The binder covers a broad surface of HypA, a hydrogenase maturation factor from Desulfomonile tiedjei. One stretch of this 91-residue minibinder pairs with an exposed target strand and rests against the neighboring helix, while a sheet formed by its later strands covers a second, partly aromatic patch.

Target sequence: MHEMAIVQSIMEILEQQATLHNAKKIVRVSLEFGALTGVMPASIEFGFEVLSKGGIAEGAALDIHIIPIKLYCFDCKKEVTLEDYQPMCPVCSSTSVHIIQGRDEMRIASLEIEDGSS

Starting binder: GRRRVPIDYDLFDEEWEDPNPGLTADEAERLVDEAIRVLREERAREAIVRLPAEEGGPEFVVFVKRRPDRYVLEIVRVDTKRVARVLRPVQ

The two are predicted to dock like this:
């Protein structure tokens, strides 16, 4: 996983959003990552600190949420949330499953901005 | 002043499918339309829509989620478990 490349992409979008919303500064960034992306929050935090220096988001608080894994079991016909990945239904041991959440999400959920009014 | 702006921006937002899904473009469009219709009728942000097999045809399950500007759908052919991921704008 290339956390620095992920943060670079985030920085580009933050600059675009700051312009769109006439932001003077971004003070908080909320991120969401699927558990199976393997993204390490500490690595994202480090990359953010490094890449935000001198920019609109320097010093912003960073909130990272890991989206848990959810499977659909075709034999049970039910959703099941997992703490740790396994390739089978934890209820019936079926391997006939589909990952419906937690696989590949990488998302900027929200920003907190200061727009200079007041 | 300070304000919170919802963004909900996916860094990876692309369509894809497994090789040989056994799904024509017309079939995919019908499954997508039906899954979105069910989601709207249930007034939900996500749904699992089971679509019965046509006579002699495969059964599909569609996992549909509503995002602010689009629907994200995964169409799974039950017998092969082949998956197509489809994006549709909200209109």
């Amino acid at each position: 996983m290339h956390e620095m490349a992920i943060v670079q992409s985030i920085m580009e979008i933050l600059e675009q959003q700051a312009t769109l919303h006439n932001a003077k500064k971004i003070v908080r960034v909320s991120l969401e990552f699927g558990a199976l992306t393997g993204v390490m929050p500490a690595s994202i935090e480090f990359g953010f600190e490094v890449l935000s220096k001198g920019g609109i988001a320097e010093g912003a608080a960073l909130d990272i949420h890991i989206i848990p894994i959810k499977l659909y079991c075709f034999d049970c016909k039910k959703e099941v949330t997992l703490e740790d990945y396994q390739p089978m239904c934890p209820v019936c041991s079926s391997t006939s499953v589909h990952i419906i959440q937690g696989r590949d999400e990488m998302r900027i959920a929200s920003l907190e901005i200061e727009d200079g009014s007041s | 002043g300070r304000r919170r702006v919802p963004i909900d921006y996916d860094l990876f937002d692309e369509e894809w499918e497994d090789p040989n899904p056994g799904l024509t473009a017309d079939e995919a469009e019908r499954l997508v339309d039906e899954a979105i219709r069910v989601l709207r009728e249930e007034r939900a942000r996500e749904a699992i829509v089971r679509l019965p097999a046509e006579e002699g045809g495969p059964e599909f399950v569609v996992f549909v989620k509503r995002r602010p500007d689009r629907y994200v759908l995964e169409i799974v052919r039950v017998d092969t478990k082949r998956v197509a991921r489809v994006l549709r704008p909200v209109q």

The first patch includes the target's strand from M106 to D115 and its helix residues I10, I13, Q17 and H21. The second centers on the target's Y72, F74, H98 and I100. Every structure and outcome here is a computer prediction, with nothing measured. Each mutant is built on, and compared with, the best design so far, called the working design.

Problem: What happens when the binder takes R to E at position 2, F to K at position 63 and K to H at position 81?

Solution: This mutant is expected to be a weaker binder, and it has no reliable modelled pose. In the working design, R2 lies against the target's V27 and E114, F63 against its Y72, H98 and I100, and K81 against its F74 and S96. A charge in that largely aromatic patch could be costly, but the changes cannot be separated.

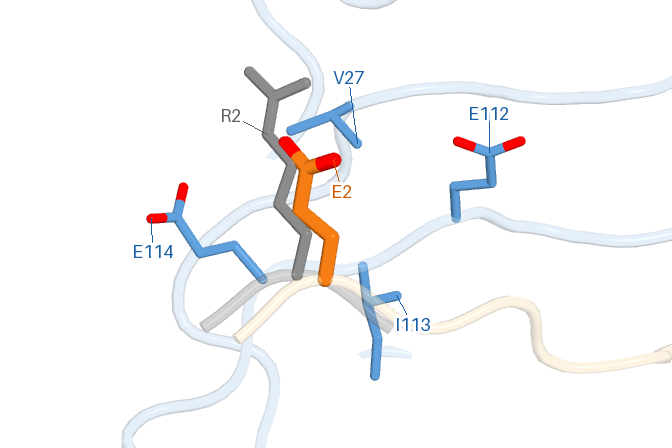
R to E at position 2 beside target V27, E112, I113 and E114, with the old side chain gray, the new one orange and target residues blue. In every panel, a dashed line is a polar contact in that particular model; the text follows the consensus of the predictions, so the two can differ.

Problem: What about G to H at position 1 with F to W at position 63?

Solution: The pair comes out behind in the prediction, with no trustworthy placement on the target. The binder's G1 makes backbone hydrogen bonds to the target's D115 and S117. Histidine may restrict that backbone, or tryptophan may be too bulky for the space F63 fills.

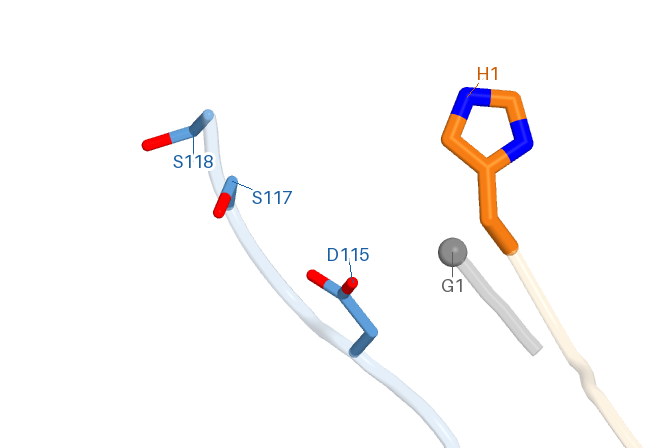
G to H at position 1, with target D115, S117 and S118.

Problem: How does the binder fare with L to Q at position 11 and R to A at position 50?

Solution: These changes are predicted to destabilize the complex, and its geometry becomes uncertain. The binder's L11 touches the target's nonpolar I10 and M106, probably poor company for a polar amide. Alanine also cannot make the hydrogen bonds from R50 to the target's Y72 and K77 backbone.

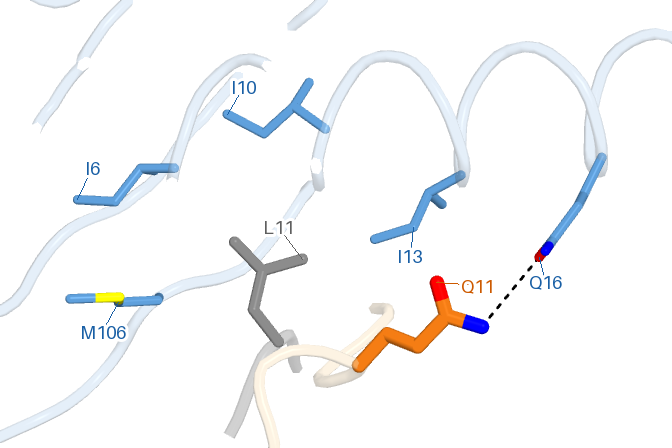
L to Q at position 11, near target I10, I13 and M106.

Problem: What follows from R to H at position 50 and E to S at position 74?

Solution: The combination is predicted to be neutral and is not kept. Binder H50 only grazes the target's Y72, and S74 gives up a hydrogen bond to the target's H98 and a salt bridge to its R103. Those polar links may be dispensable, or offset by new packing of binder L11 on target I108 and binder W16 on target R103.

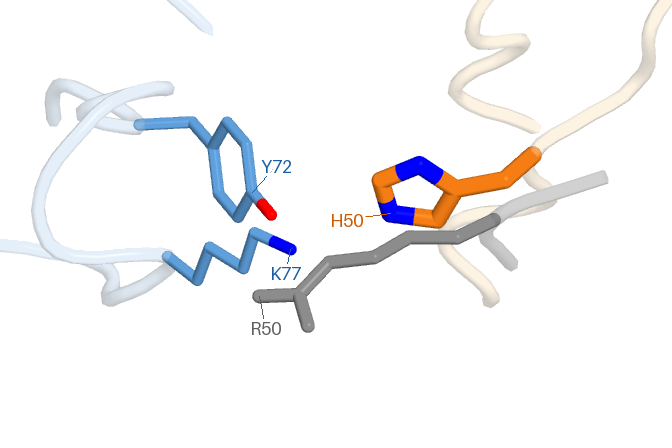
R to H at position 50, with target Y72 and K77.

Problem: What is the effect of D to T at position 8, V to T at position 78 and K to A at position 81?

Solution: The prediction is about level, so the working design stays. Binder T8 trades a salt bridge with the target's R107 for packing, while keeping its backbone bonds to I108 and A109. T78, shaped much like valine, still touches the target's F74. A81 loses the lysine's contacts, suggesting they are not essential.

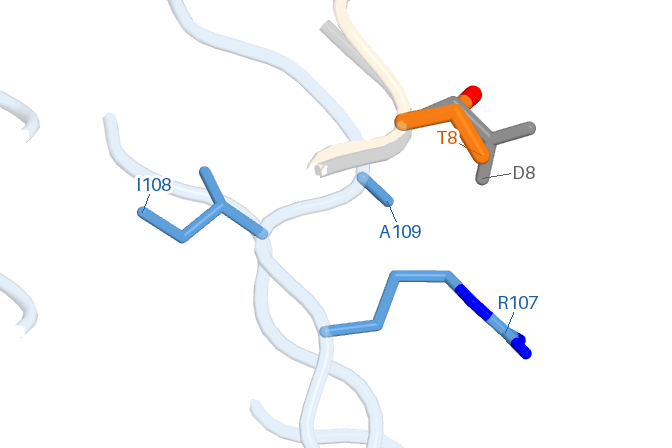
D to T at position 8, with target R107, I108 and A109.

Problem: What does D to W at position 10 do alone?

Solution: It is expected to make little difference and is set aside. The binder swaps a salt bridge to the target's R107 for a ring lying against E105 and R107, and its own R67 is no longer close to the like-charged R107. Gains and losses seem to cancel.

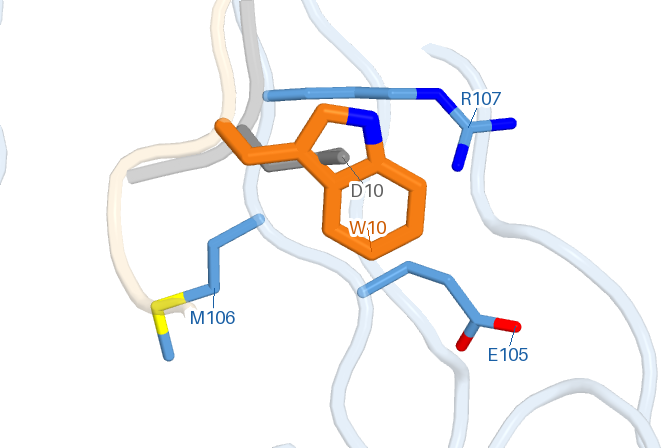
D to W at position 10, with target E105, M106 and R107.

Problem: How do E to Y at position 74 and K to R at position 81 play out?

Solution: They are expected to hurt, and no dependable pose emerges. The originals reach the target's H98 and R103, and its F74 and S96, respectively. Smaller residues were tolerated at both binder positions, so crowding is a possible explanation.

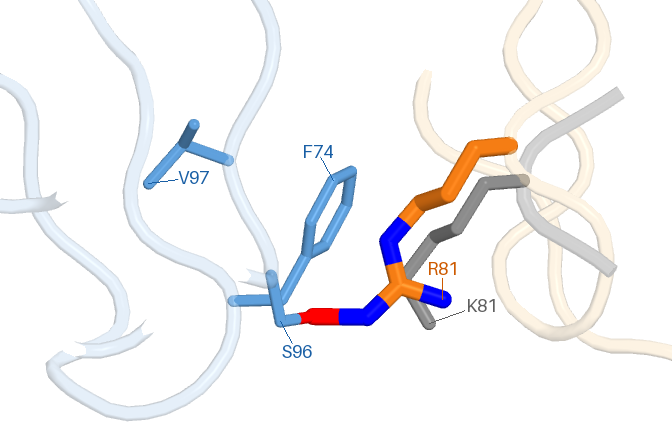
K to R at position 81, with target F74, S96 and V97.

Problem: What comes of D to E at position 10 with F to G at position 12?

Solution: The prediction is deleterious, and the binder's position is unresolved. Glutamate preserves the charge that paired with the target's R107. Glycine removes the ring resting on the target's M106 and loosens the backbone, making it the likelier, though unproven, cause.

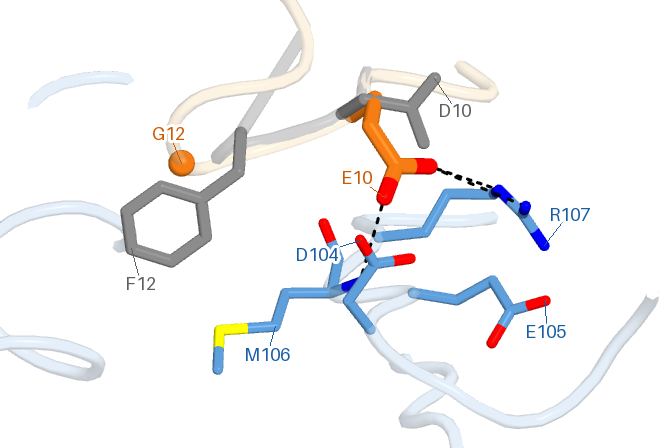
D to E at position 10 and F to G at position 12, with target D104 through R107.

Problem: What happens with L to M at position 11, E to R at position 46 and R to A at position 82?

Solution: This mutant is expected to be a much stronger binder and becomes the working design. Binder M11 keeps leucine's contacts with the target's I10 and M106 and adds I13 and I108, perhaps because its flexible, unbranched chain fits better between helix and strand. R46, at a position previously out of contact, forms a salt bridge with the target's E79 despite the nearby positive K70. Position 82 has no lasting target contact either way. The credit belongs to the group.

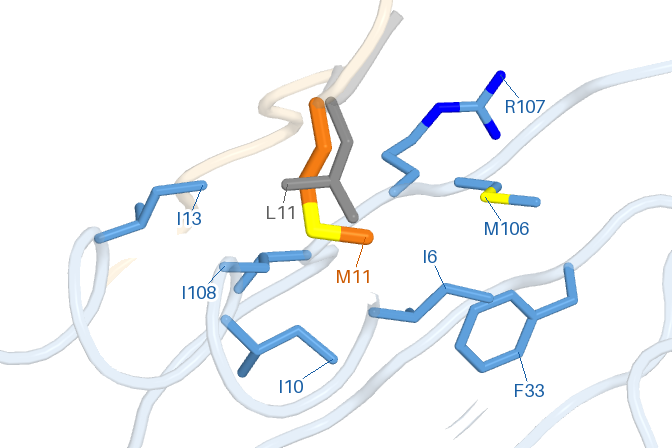
L to M at position 11, among target I10, I13, M106 and I108.

Problem: What does I to H at position 48 do by itself?

Solution: It comes out behind in the prediction. The binder's isoleucine packs against the target's Y72 and E79, whereas histidine touches only Y72, and binder R50 loses its hydrogen bond to that tyrosine. A nonpolar side chain appears to suit this spot better.

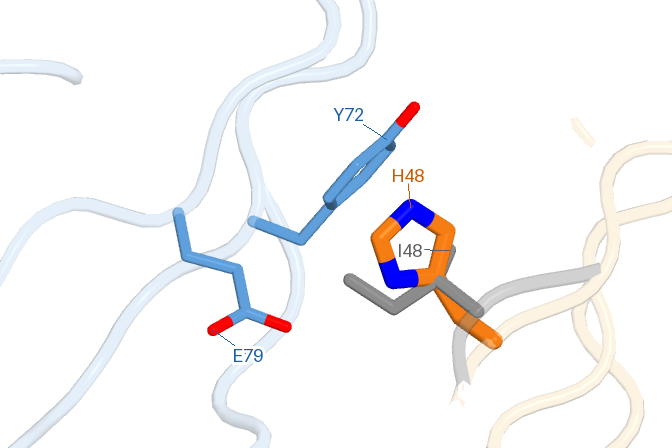
I to H at position 48, with target Y72 and E79.

Problem: How about D to V at position 8 and Y to Q at position 9?

Solution: These are predicted to destabilize the complex greatly. Binder V8 loses the salt bridge and backbone bonds, only brushing the target's R107 through A109. Q9 hydrogen-bonds to the target's Q17 but gives up tyrosine's packing on I13, and binder I7 loses contact with target I108 and S110. Since the T8 mutant managed without the salt bridge, disturbed strand pairing and packing seem more important.

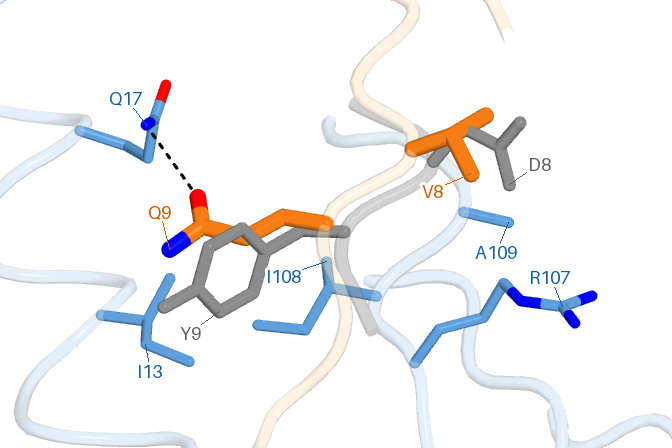
D to V at position 8 and Y to Q at position 9, with target I13, Q17 and R107 through A109.

Problem: What results from F to D at position 12 and V to I at position 76?

Solution: The mutant falls far behind in the prediction, without a credible pose. Aspartate puts a charge where the binder's ring met the target's M106, and isoleucine adds bulk where valine met its F74 and H98. Either could matter, though both mutants lacking F12 fare poorly.

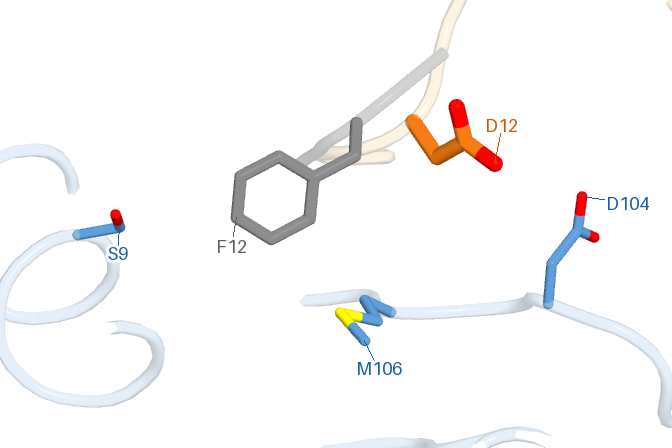
F to D at position 12, with target S9, D104 and M106.

Problem: What does D to W at position 10 do in the current working design?

Solution: Here it is predicted to be beneficial, and it is carried forward. Again the binder's ring packs on the target's E105 and R107, replacing the salt bridge, and binder R67 is no longer near R107. A flat aromatic ring can pair well with arginine, but these contacts do not explain why the same change was neutral earlier.

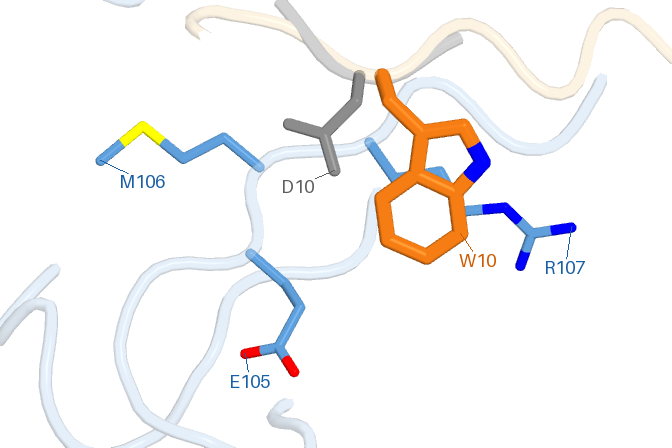
D to W at position 10, beside target E105, M106 and R107.

Problem: What is the result of W to F at position 16 with E to R at position 41?

Solution: The pair is expected to hurt badly. Binder W16 rests on the target's R103, which the smaller phenylalanine hardly reaches, and binder M11 loses contact with target I108. Position 41, in the binder's helix, stays clear of the target, although its charge reversal could act indirectly.

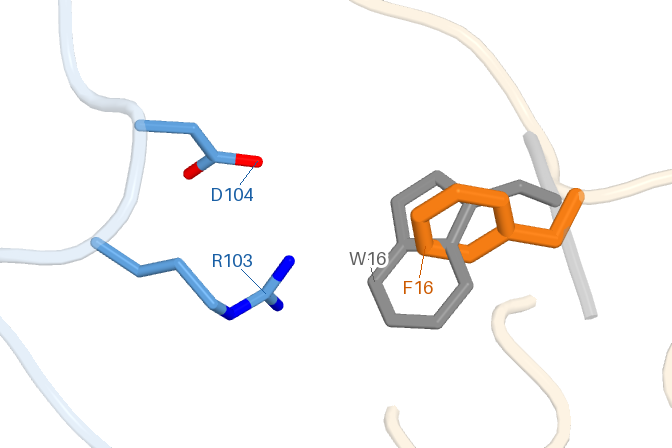
W to F at position 16, with target R103 and D104.

Problem: How does I to H at position 48 fare alongside L to S at position 87?

Solution: The mutant is expected to be a much weaker binder. H48 now hydrogen-bonds to the target's E79, but binder W16, R50 and F63 lose contacts with target R103, Y72 and F74, respectively. Position 87 has no lasting target contact, so serine may add to histidine's cost by unsettling the binder's fold.

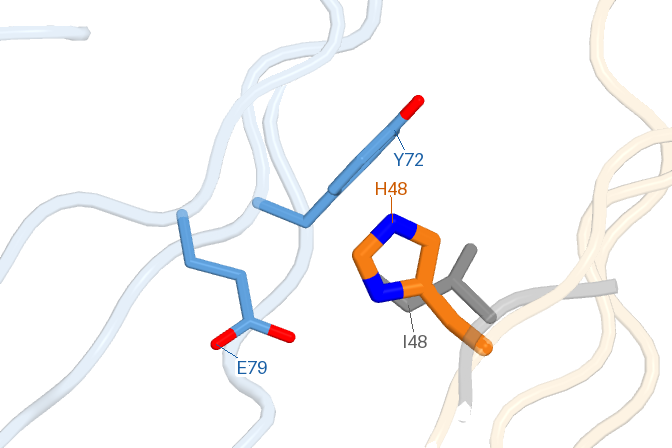
I to H at position 48, beside target Y72 and E79.

Problem: What follows from M to I at position 11 and I to Q at position 48?

Solution: These are predicted to be strongly deleterious, leaving no convincing pose. Branched isoleucine may not reproduce the binder methionine's fit among the target's I10, I13, M106 and I108. Glutamine, like histidine before it, puts a polar group beside the target's Y72.

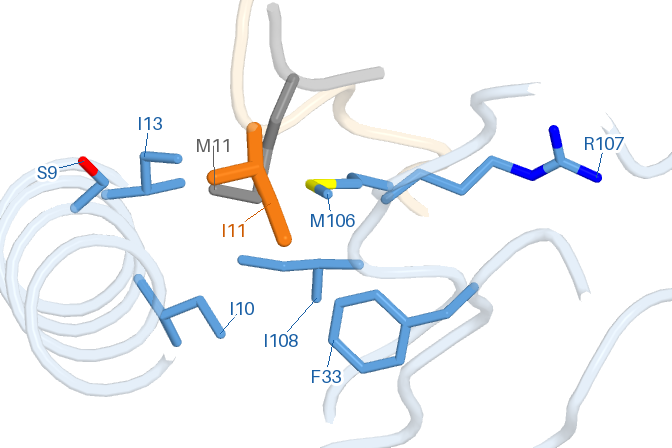
M to I at position 11, among target I10, I13, M106 and I108.

Problem: What happens with E to R at position 41, A to G at position 44 and L to A at position 73?

Solution: The prediction puts this mutant far behind. None of the three holds a contact with the target, and binder E74's lost packing on target H98 explains little. A more flexible loop or a cavity left by leucine might weaken the binder's fold.

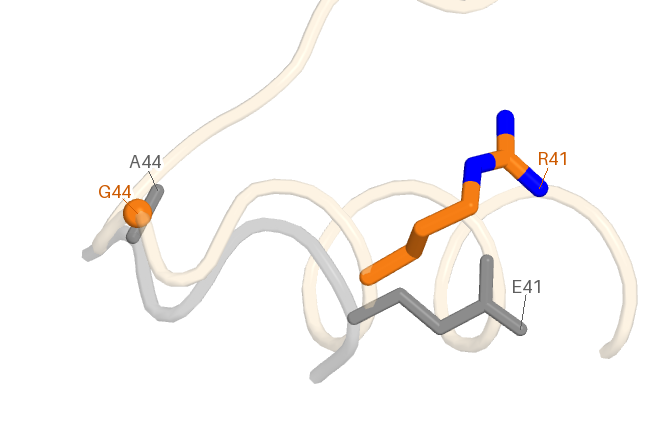
E to R at position 41 and A to G at position 44, with no target residue near enough to show.

Problem: What about D to E at position 18 and P to H at position 19?

Solution: The pair is predicted to stabilize the complex and is kept. Binder E18, one carbon longer than aspartate, reaches the target's R103 for a new salt bridge. H19 makes no lasting contact, though replacing proline may free the loop. Binder R2 also gains a salt bridge to target E112, and binder F12 now touches target M1. Neither change is tested alone.

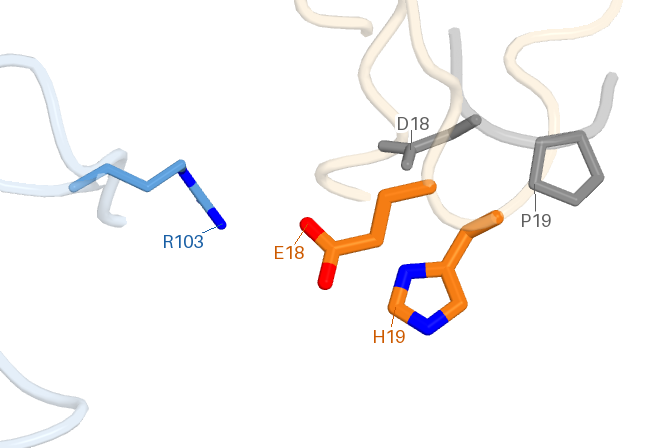
D to E at position 18 and P to H at position 19, with target R103.

This mutant is the best design overall, with a confidently modelled interface and far stronger predicted binding than the start. It carries W10, M11, E18, H19, R46 and A82.

Final binder: GRRRVPIDYWMFDEEWEEHNPGLTADEAERLVDEAIRVLREERARRAIVRLPAEEGGPEFVVFVKRRPDRYVLEIVRVDTKAVARVLRPVQ

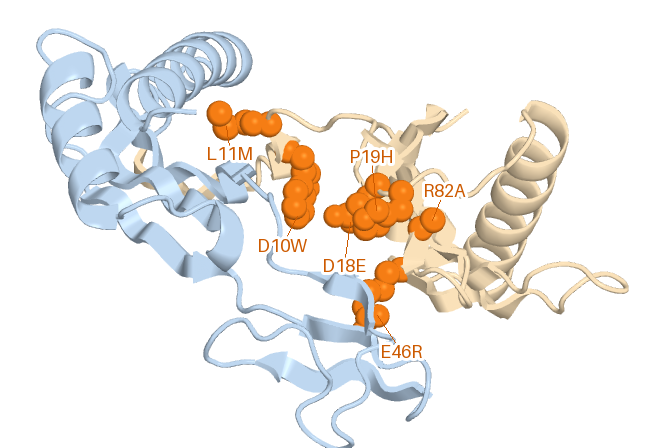
The final complex, with the target pale blue, the binder pale orange and side chains that differ from the start as orange spheres.

For this target, the predictions favor a binder whose first residues keep their backbone pairing with the strand from M106 to D115. Along that stretch they favor nonpolar or aromatic side chains: I7 and Y9 against the target's helix, flexible M11 between helix and strand, and F12 on the target's M106. The target's arginines appear to welcome large rings, with binder W10 on R107 and W16 on R103, while binder E18 supplies an opposite charge for R103.

At the second patch, the predictions favor binder I48 and F63 against the target's Y72, with R46 reaching the target's E79. Binder positions 50, 74 and 81 seem able to give up their polar contacts in some combinations.

The predictions argue against polar residues at binder positions 11 and 48, losing the ring at 12, shrinking the one at 16, or disturbing the strand at 8 and 9. Most of these lessons come from combined changes and remain tentative. Residues away from the target also deserve care, since changing them alone can sharply weaken predicted binding.